Mutating a nanobody against the phosphocarrier protein HPr

The nanobody covered a mostly helical face of the bacterial phosphocarrier protein HPr. The helices there offered a hydrophobic surface of alanine, valine, isoleucine, methionine and leucine, with a histidine, several arginines and a couple of acidic residues nearby.

Target sequence: MTSRTADVMIVNKRGLHARAAAKFVGVARGFEAQLRVTRDGECADGRSIMDLLMLGAGPGISLTLTAEGADAPALVGALKALVESGFDEGE

Starting nanobody: EVQLVESGGGLVQPGRSLTLSCAASGFSISGKIVGWYRQAPGKQRELVAAIVDDPPDYADSVKGRFTISRDNAKNSIYLQMNSLRPEDTALYYCAIAADLYITYFSEEKFDYWGQGTQVTVSS

Co-folded model of the target and the binder:
Amino acid sequence: MTSRTADVMIVNKRGLHARAAAKFVGVARGFEAQLRVTRDGECADGRSIMDLLMLGAGPGISLTLTAEGADAPALVGALKALVESGFDEGE
Amino acid sequence: EVQLVESGGGLVQPGRSLTLSCAASGFSISGKIVGWYRQAPGKQRELVAAIVDDPPDYADSVKGRFTISRDNAKNSIYLQMNSLRPEDTALYYCAIAADLYITYFSEEKFDYWGQGTQVTVSS
């Protein structure tokens, strides 16, 4: 059983809004590892749009991704790529 | 003019199922945030389920029991409610938010509302 942690930073102008959170959760559905997202000690279920929005993550805010499961490295890598691309938004 | 019309509510016994429907007119639901809210007597209106994109999202109290879906061709939104409990008794509203960039699922972020359909779960 594998654990993986990574820090990521929000880079898109609109931040972790509803559509961005939906993309995040959509990527996570392709994996089985448990996923938590933390901001400043506040923890969200990485598979819950409602939880993710409560983090209030705007541009420049850092989040910690923590995954546990056999595919945790792949999950964290995919989510890091999504976040660093600005959730595929052009700004 | 935009109208949302809910139907499918009723009185049912605990453990039974209901399917709620919401027909939208004057407005395409495609590409919008769609959701179901409910309001129990004496309580604030609460979000039950939402679709921003795919997948859907649910309140913890209904996860595993309720399923939200939409049919863009019929311009309709559905809520399948299984294993109903007395605490699910409420007036159920469908709602649409046109702004995809909302940062909270609070009711003031939703632009259009139906009149509601009553669901009562009682012996």
């Amino acid at each position: 059983m594998t654990s993986r942690t990574a820090d990521v930073m929000i880079v898109n102008k609109r931040g972790l809004h509803a559509r961005a959170a939906a993309k995040f959760v959509g990527v996570a559905r392709g994996f089985e590892a448990q996923l938590r997202v933390t901001r400043d000690g506040e923890c969200a279920d990485g598979r819950s749009i409602m939880d993710l929005l409560m983090l209030g993550a705007g541009p420049g805010i850092s989040l910690t991704l923590t995954a546990e499961g056999a595919d945790a490295p792949a999950l964290v890598g995919a989510l890091k790529a999504l976040v660093e691309s600005g959730f595929d938004e052009g700004e | 003019e935009v109208q949302l019309v809910e139907s499918g509510g009723g009185l049912v016994q605990p453990g039974r199922s209901l399917t709620l429907s919401c027909a939208a007119s004057g407005f395409s639901i495609s590409g919008k945030i769609v959701g179901w809210y409910r309001q129990a007597p004496g309580k604030q209106r609460e979000l039950v389920a939402a679709i921003v994109d795919d997948p859907p999202d649910y309140a913890d109290s209904v996860k595993g029991r309720f399923t939200i879906s939409r049919d863009n061709a019929k311009n309709s939104i559905y809520l399948q409610m299984n294993s109903l409990r007395p605490e699910d008794t409420a007036l159920y509203y469908c709602a649409i938010a046109a702004d995809l960039y909302i940062t909270y699922f609070s009711e003031e972020k939703f632009d259009y509302w139906g009149q509601g359909t009553q669901v009562t779960v009682s012996s």

All structures and effects on binding here were computational calls from a prediction model, not measurements. Residues are numbered sequentially along each chain, without an antibody numbering scheme. Every mutation was made in the nanobody, on the best design up to that point, which I call the baseline.

1. The Y104→S variant in CDR3, set against the starting design, was predicted to be a far stronger binder. Both tyrosine and serine only grazed L53 of HPr, so the contacts did not explain the gain. Possibly the bulky ring had hindered the loop while adding little to the interface. This design became the baseline.

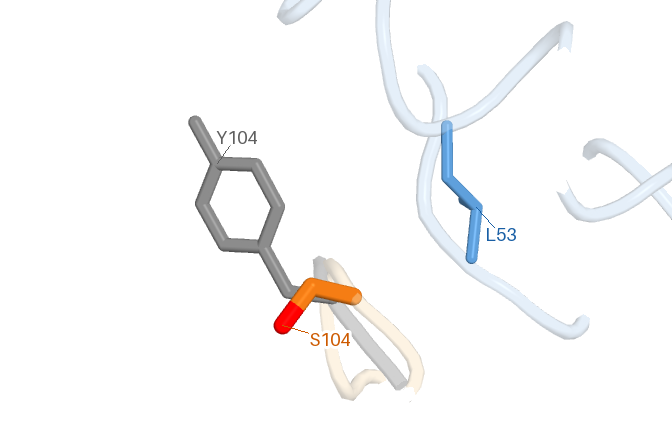
Y104→S beside HPr L53, with the old side chain in gray, the new one in orange and target residues in blue. These views use one predicted model apiece and draw its polar contacts as dashes; a bond that most other predictions lack is treated as absent in the text.

2. Against HPr, the T103→S variant in CDR3 performed worse than the baseline in the prediction. Threonine had rested against the target's H17, whereas serine only brushed H17 and L53. Serine lacks threonine's methyl branch, and its loss may have left the loop less well ordered. T103 stayed.

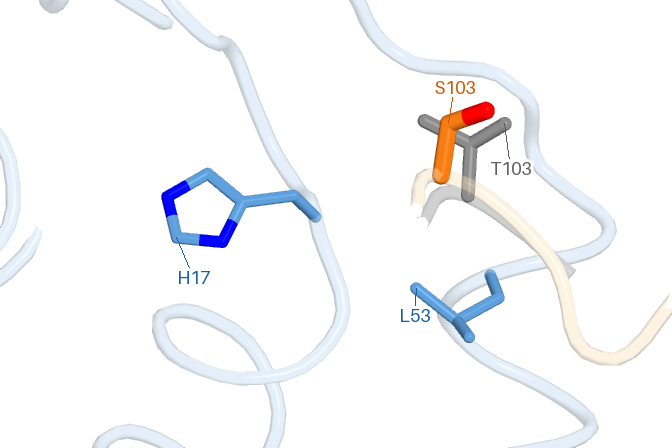
T103→S with HPr H17 and L53.

3. Following Y101→W in CDR3, the nanobody was expected to bind far less tightly. Tryptophan lay against HPr R14 and H17 just as tyrosine had, but the neighboring nanobody residue L100 lost its backbone hydrogen bond to HPr R19. The larger ring may have shifted this stretch of the loop, and it was not kept.

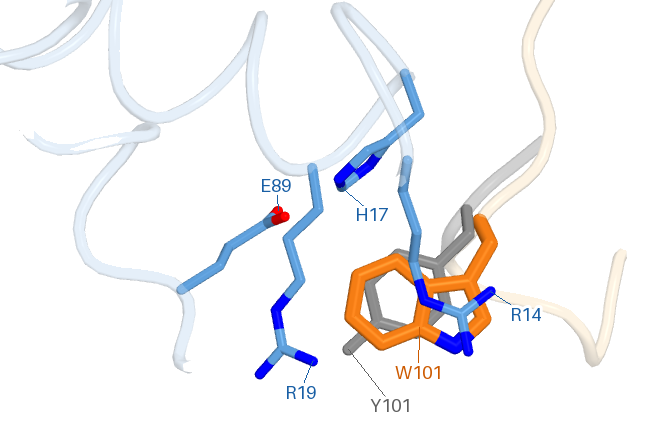
Y101→W among HPr R14, H17, R19 and E89.

4. With Y101→D at the same position, the design was a far weaker predicted binder than the baseline. The mutation removed the ring that had covered HPr R14 and H17. The aspartate could not be placed reliably, so blaming the lost packing is only an inference. Tyrosine was retained.

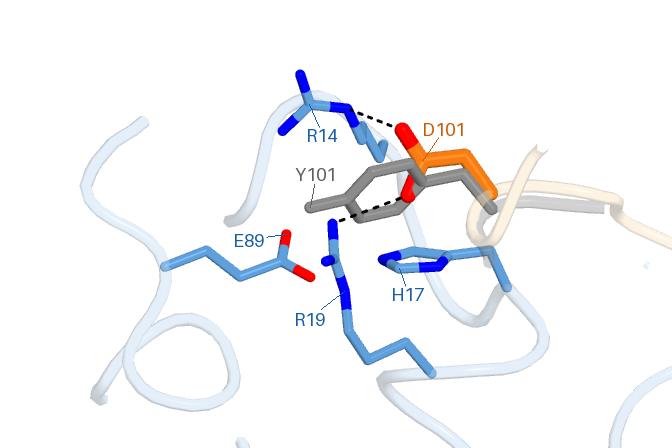
Y101→D near HPr R14, H17, R19 and E89.

5. The P56→D variant in CDR2 was computed to perform better than the baseline. Proline had scarcely reached HPr R29, while aspartate formed both a salt bridge and a backbone hydrogen bond with it. Nearby, nanobody D57 gained a hydrogen bond to HPr S48, and nanobody P55 traded its contacts with the target's V25 and R29 for one with I49. Pairing a carboxylate with the arginine probably helped, perhaps along with this resettling of the loop. D56 joined S104 in the baseline.

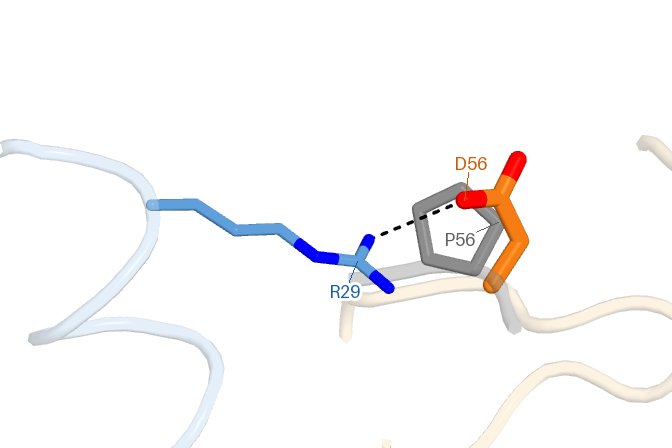
P56→D next to HPr R29.

6. After L100→K in CDR3, modelled binding was much looser. Leucine had packed against HPr R19 and shared a backbone hydrogen bond with it. Lysine kept the packing but lost the bond, and it put a positive charge beside the arginine, making repulsion a likely cause. Nanobody P55 also came away from HPr I49. The baseline was unchanged.

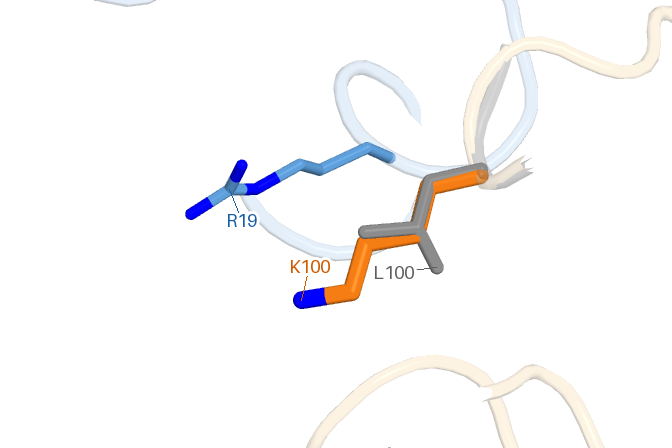
L100→K alongside HPr R19.

7. The L100→E variant, set against the baseline, was predicted to be a roughly equivalent binder. Like lysine, glutamate packed against HPr R19 while the backbone bond and the contact between nanobody P55 and HPr I49 disappeared. However, it added a salt bridge to R19, which plausibly offset those losses. With no net gain, L100 stayed.

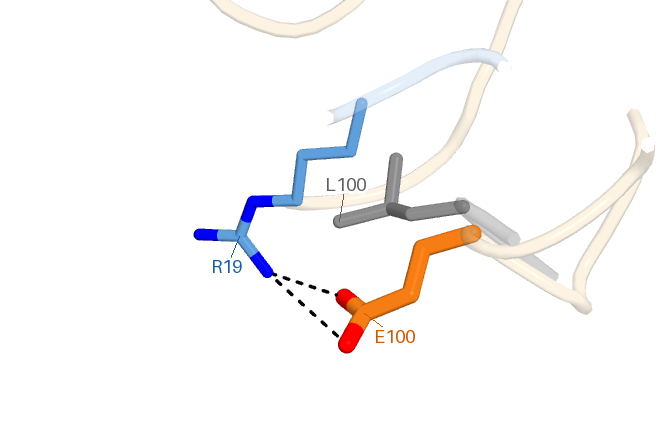
L100→E alongside HPr R19.

8. The D56→W variant in CDR2 performed far worse than the baseline in the calculation. The salt bridge and backbone hydrogen bond to HPr R29 gave way to a glancing contact, and nanobody P55 again lost HPr I49. Tryptophan can stack on arginine, but here it apparently could not replace the charge pair. D56 was kept.

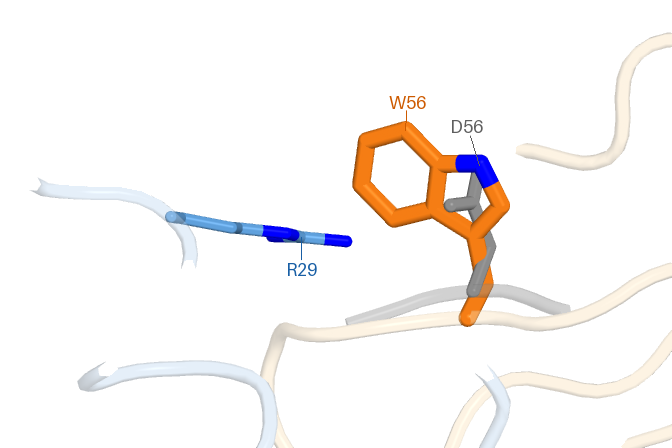
D56→W next to HPr R29.

9. Following T103→I in CDR3, the nanobody was expected to bind about as tightly as the baseline. Isoleucine gave up threonine's packing against HPr H17 and only skimmed H17 and L53, much as serine had. That lost contact alone therefore could not explain the serine result. Threonine and isoleucine both branch at the beta carbon, which may be what this loop position needed. T103 remained.

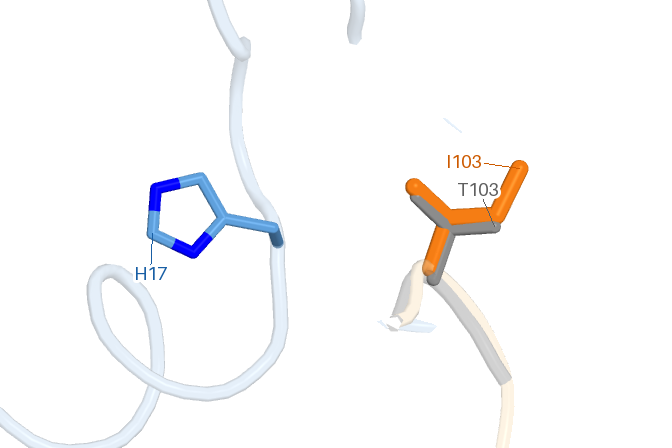
T103→I with HPr H17.

10. The D53→W mutation in CDR2 gave a far weaker predicted binder. Aspartate had made only light contact with HPr R19, and tryptophan found no consistent partner, although nanobody P55 regained HPr V25. These contacts did not account for so large a drop. Added bulk or the loss of a negative charge near R19 could have contributed. The mutation was dropped.

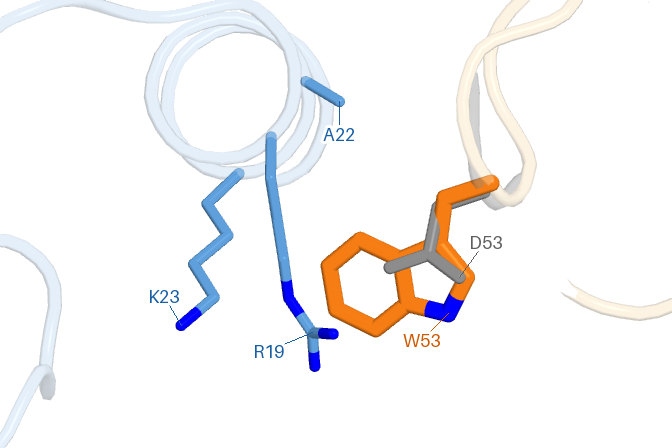
D53→W near HPr R19, A22 and K23.

11. Against HPr, the D57→W variant in CDR2 was computed to fare far worse than the baseline. Aspartate had nestled against the target's S48, I49 and M50, hydrogen bonding to S48 and to the backbone of the other two. Tryptophan kept only the packing with I49 and M50. Nanobody L47, V52 and P55 also lost contacts with HPr M50, I49 and A22, respectively. A small carboxylate suits exposed backbone amides at the start of a helix, a role the indole presumably could not fill. D57 stayed.

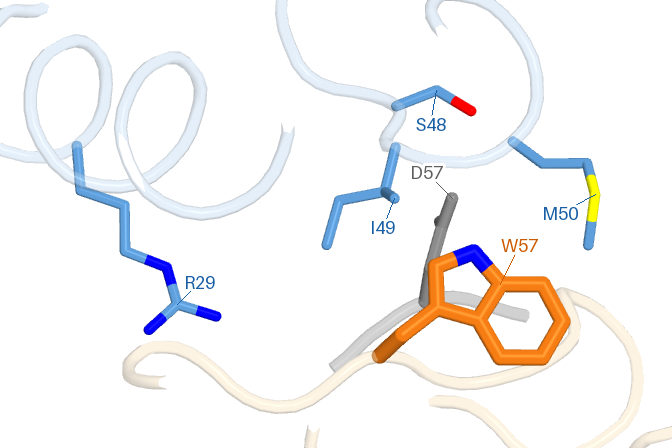
D57→W with HPr R29, S48, I49 and M50.

12. After F105→P in CDR3, the design was predicted to bind less tightly. Phenylalanine had covered the hydrophobic patch of HPr I49, M50 and L53. Proline touched L53 and M54 instead, and was probably too short to span the same patch. It was not carried forward.

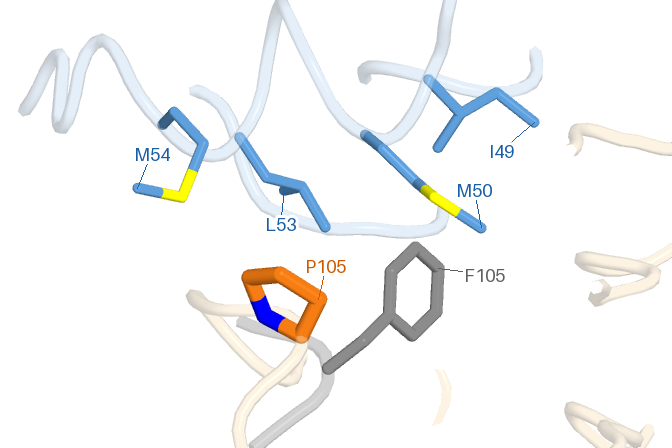
F105→P with HPr I49, M50, L53 and M54.

13. The F105→Y variant, compared with the baseline, was a weaker binder in the model. Its ring still met HPr M50 and L53 but no longer I49. In CDR2, D56 lost its backbone hydrogen bond to HPr R29, and D57 lost its bond and packing with HPr S48. The added hydroxyl may have fitted poorly on this nonpolar patch and nudged the nanobody aside. F105 was retained.

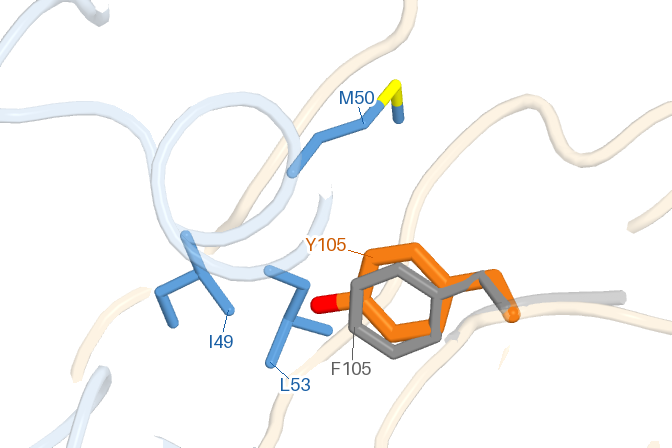
F105→Y with HPr I49, M50 and L53.

14. The P55→V variant in CDR2 outperformed the baseline in the prediction. Proline had sat against HPr A22 and I49, and valine kept both while adding V25, suggesting a fuller fit to this hydrophobic surface. Elsewhere, nanobody D53 now packed against HPr R19, and framework residue K63 gained a salt bridge to HPr D45, so the benefit may not have been purely local. V55 entered the baseline alongside D56 and S104.

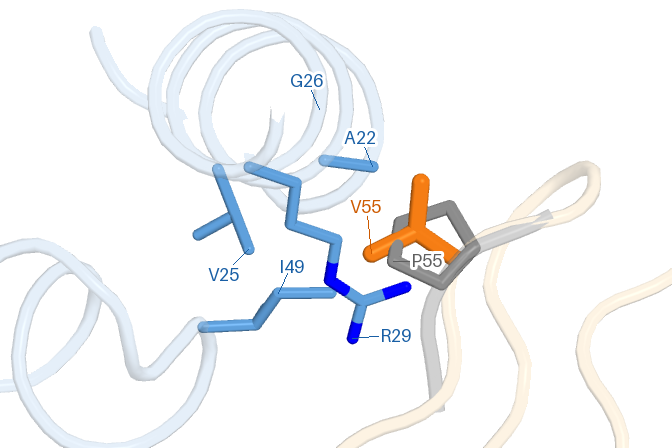
P55→V among HPr A22, V25, G26, R29 and I49.

15. Following S104→R in CDR3, predicted binding was about as tight as the baseline's. Arginine, like serine, made only marginal contact with HPr L53. Since a long, flexible side chain was tolerated, the original tyrosine's drawback may have been its rigid ring more than its size. S104 stayed.

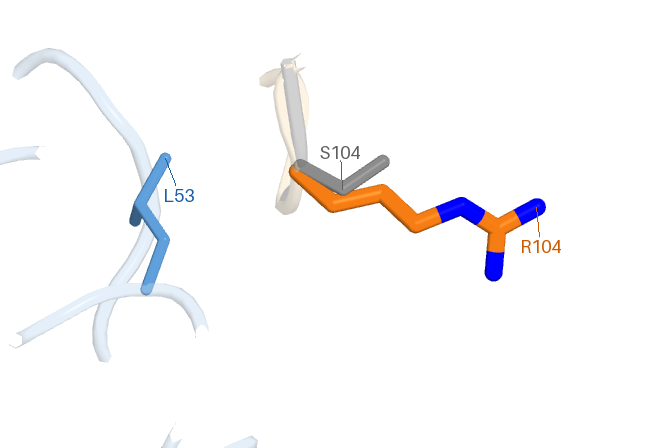
S104→R beside HPr L53.

16. Y101→D, now made on the baseline carrying V55 and D56, gave a weaker predicted binder. This time the aspartate could be placed: it packed against HPr R14, formed salt bridges with R14 and R19, and hydrogen bonded to H17. Those polar contacts apparently did not make up for the tyrosine ring lying across R14 and H17. Y101 was kept.

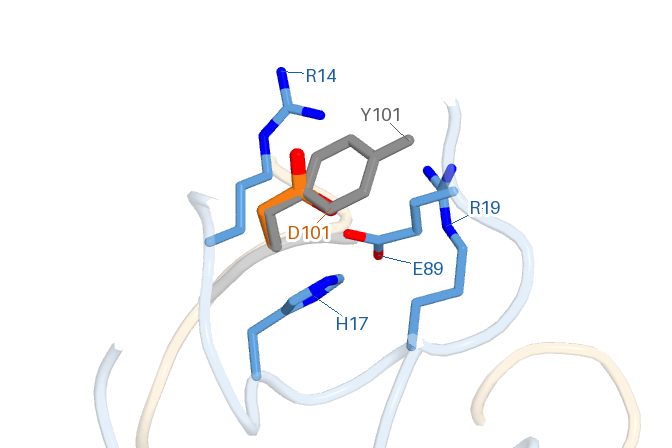
Y101→D in the later baseline, with HPr R14, H17, R19 and E89.

The best design overall was design 14, which combined P55→V, P56→D and Y104→S. It was predicted to bind far better than the starting nanobody, and its interface was modelled with confidence.

Final nanobody: EVQLVESGGGLVQPGRSLTLSCAASGFSISGKIVGWYRQAPGKQRELVAAIVDDVDDYADSVKGRFTISRDNAKNSIYLQMNSLRPEDTALYYCAIAADLYITSFSEEKFDYWGQGTQVTVSS

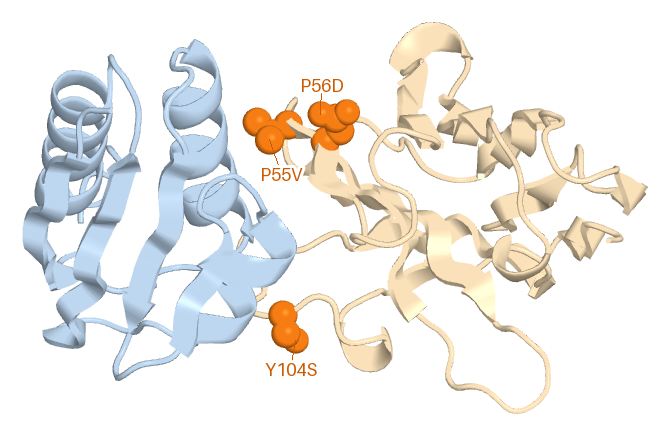
The final complex, with HPr in pale blue, the nanobody in pale orange and the side chains of V55, D56 and S104 as orange spheres.

For this face of HPr, the predictions favored a CDR2 with compact acidic and hydrophobic side chains. That meant nanobody D53 by the target's R19, D56 paired with its R29, D57 bonded to its S48 and the I49 and M50 backbone, and V55 against its A22, V25 and I49. In CDR3 they favored leucine or glutamate at 100 beside HPr R19, tyrosine at 101 over R14 and H17, a beta-branched residue at 103, and phenylalanine at 105 on I49, M50 and L53. Nanobody position 104 accepted serine or arginine, with tyrosine faring much worse. The predictions also argued against lysine at 100, tryptophan at 53, 56, 57 or 101, and trading the aromatic packing at 101 for extra salt bridges.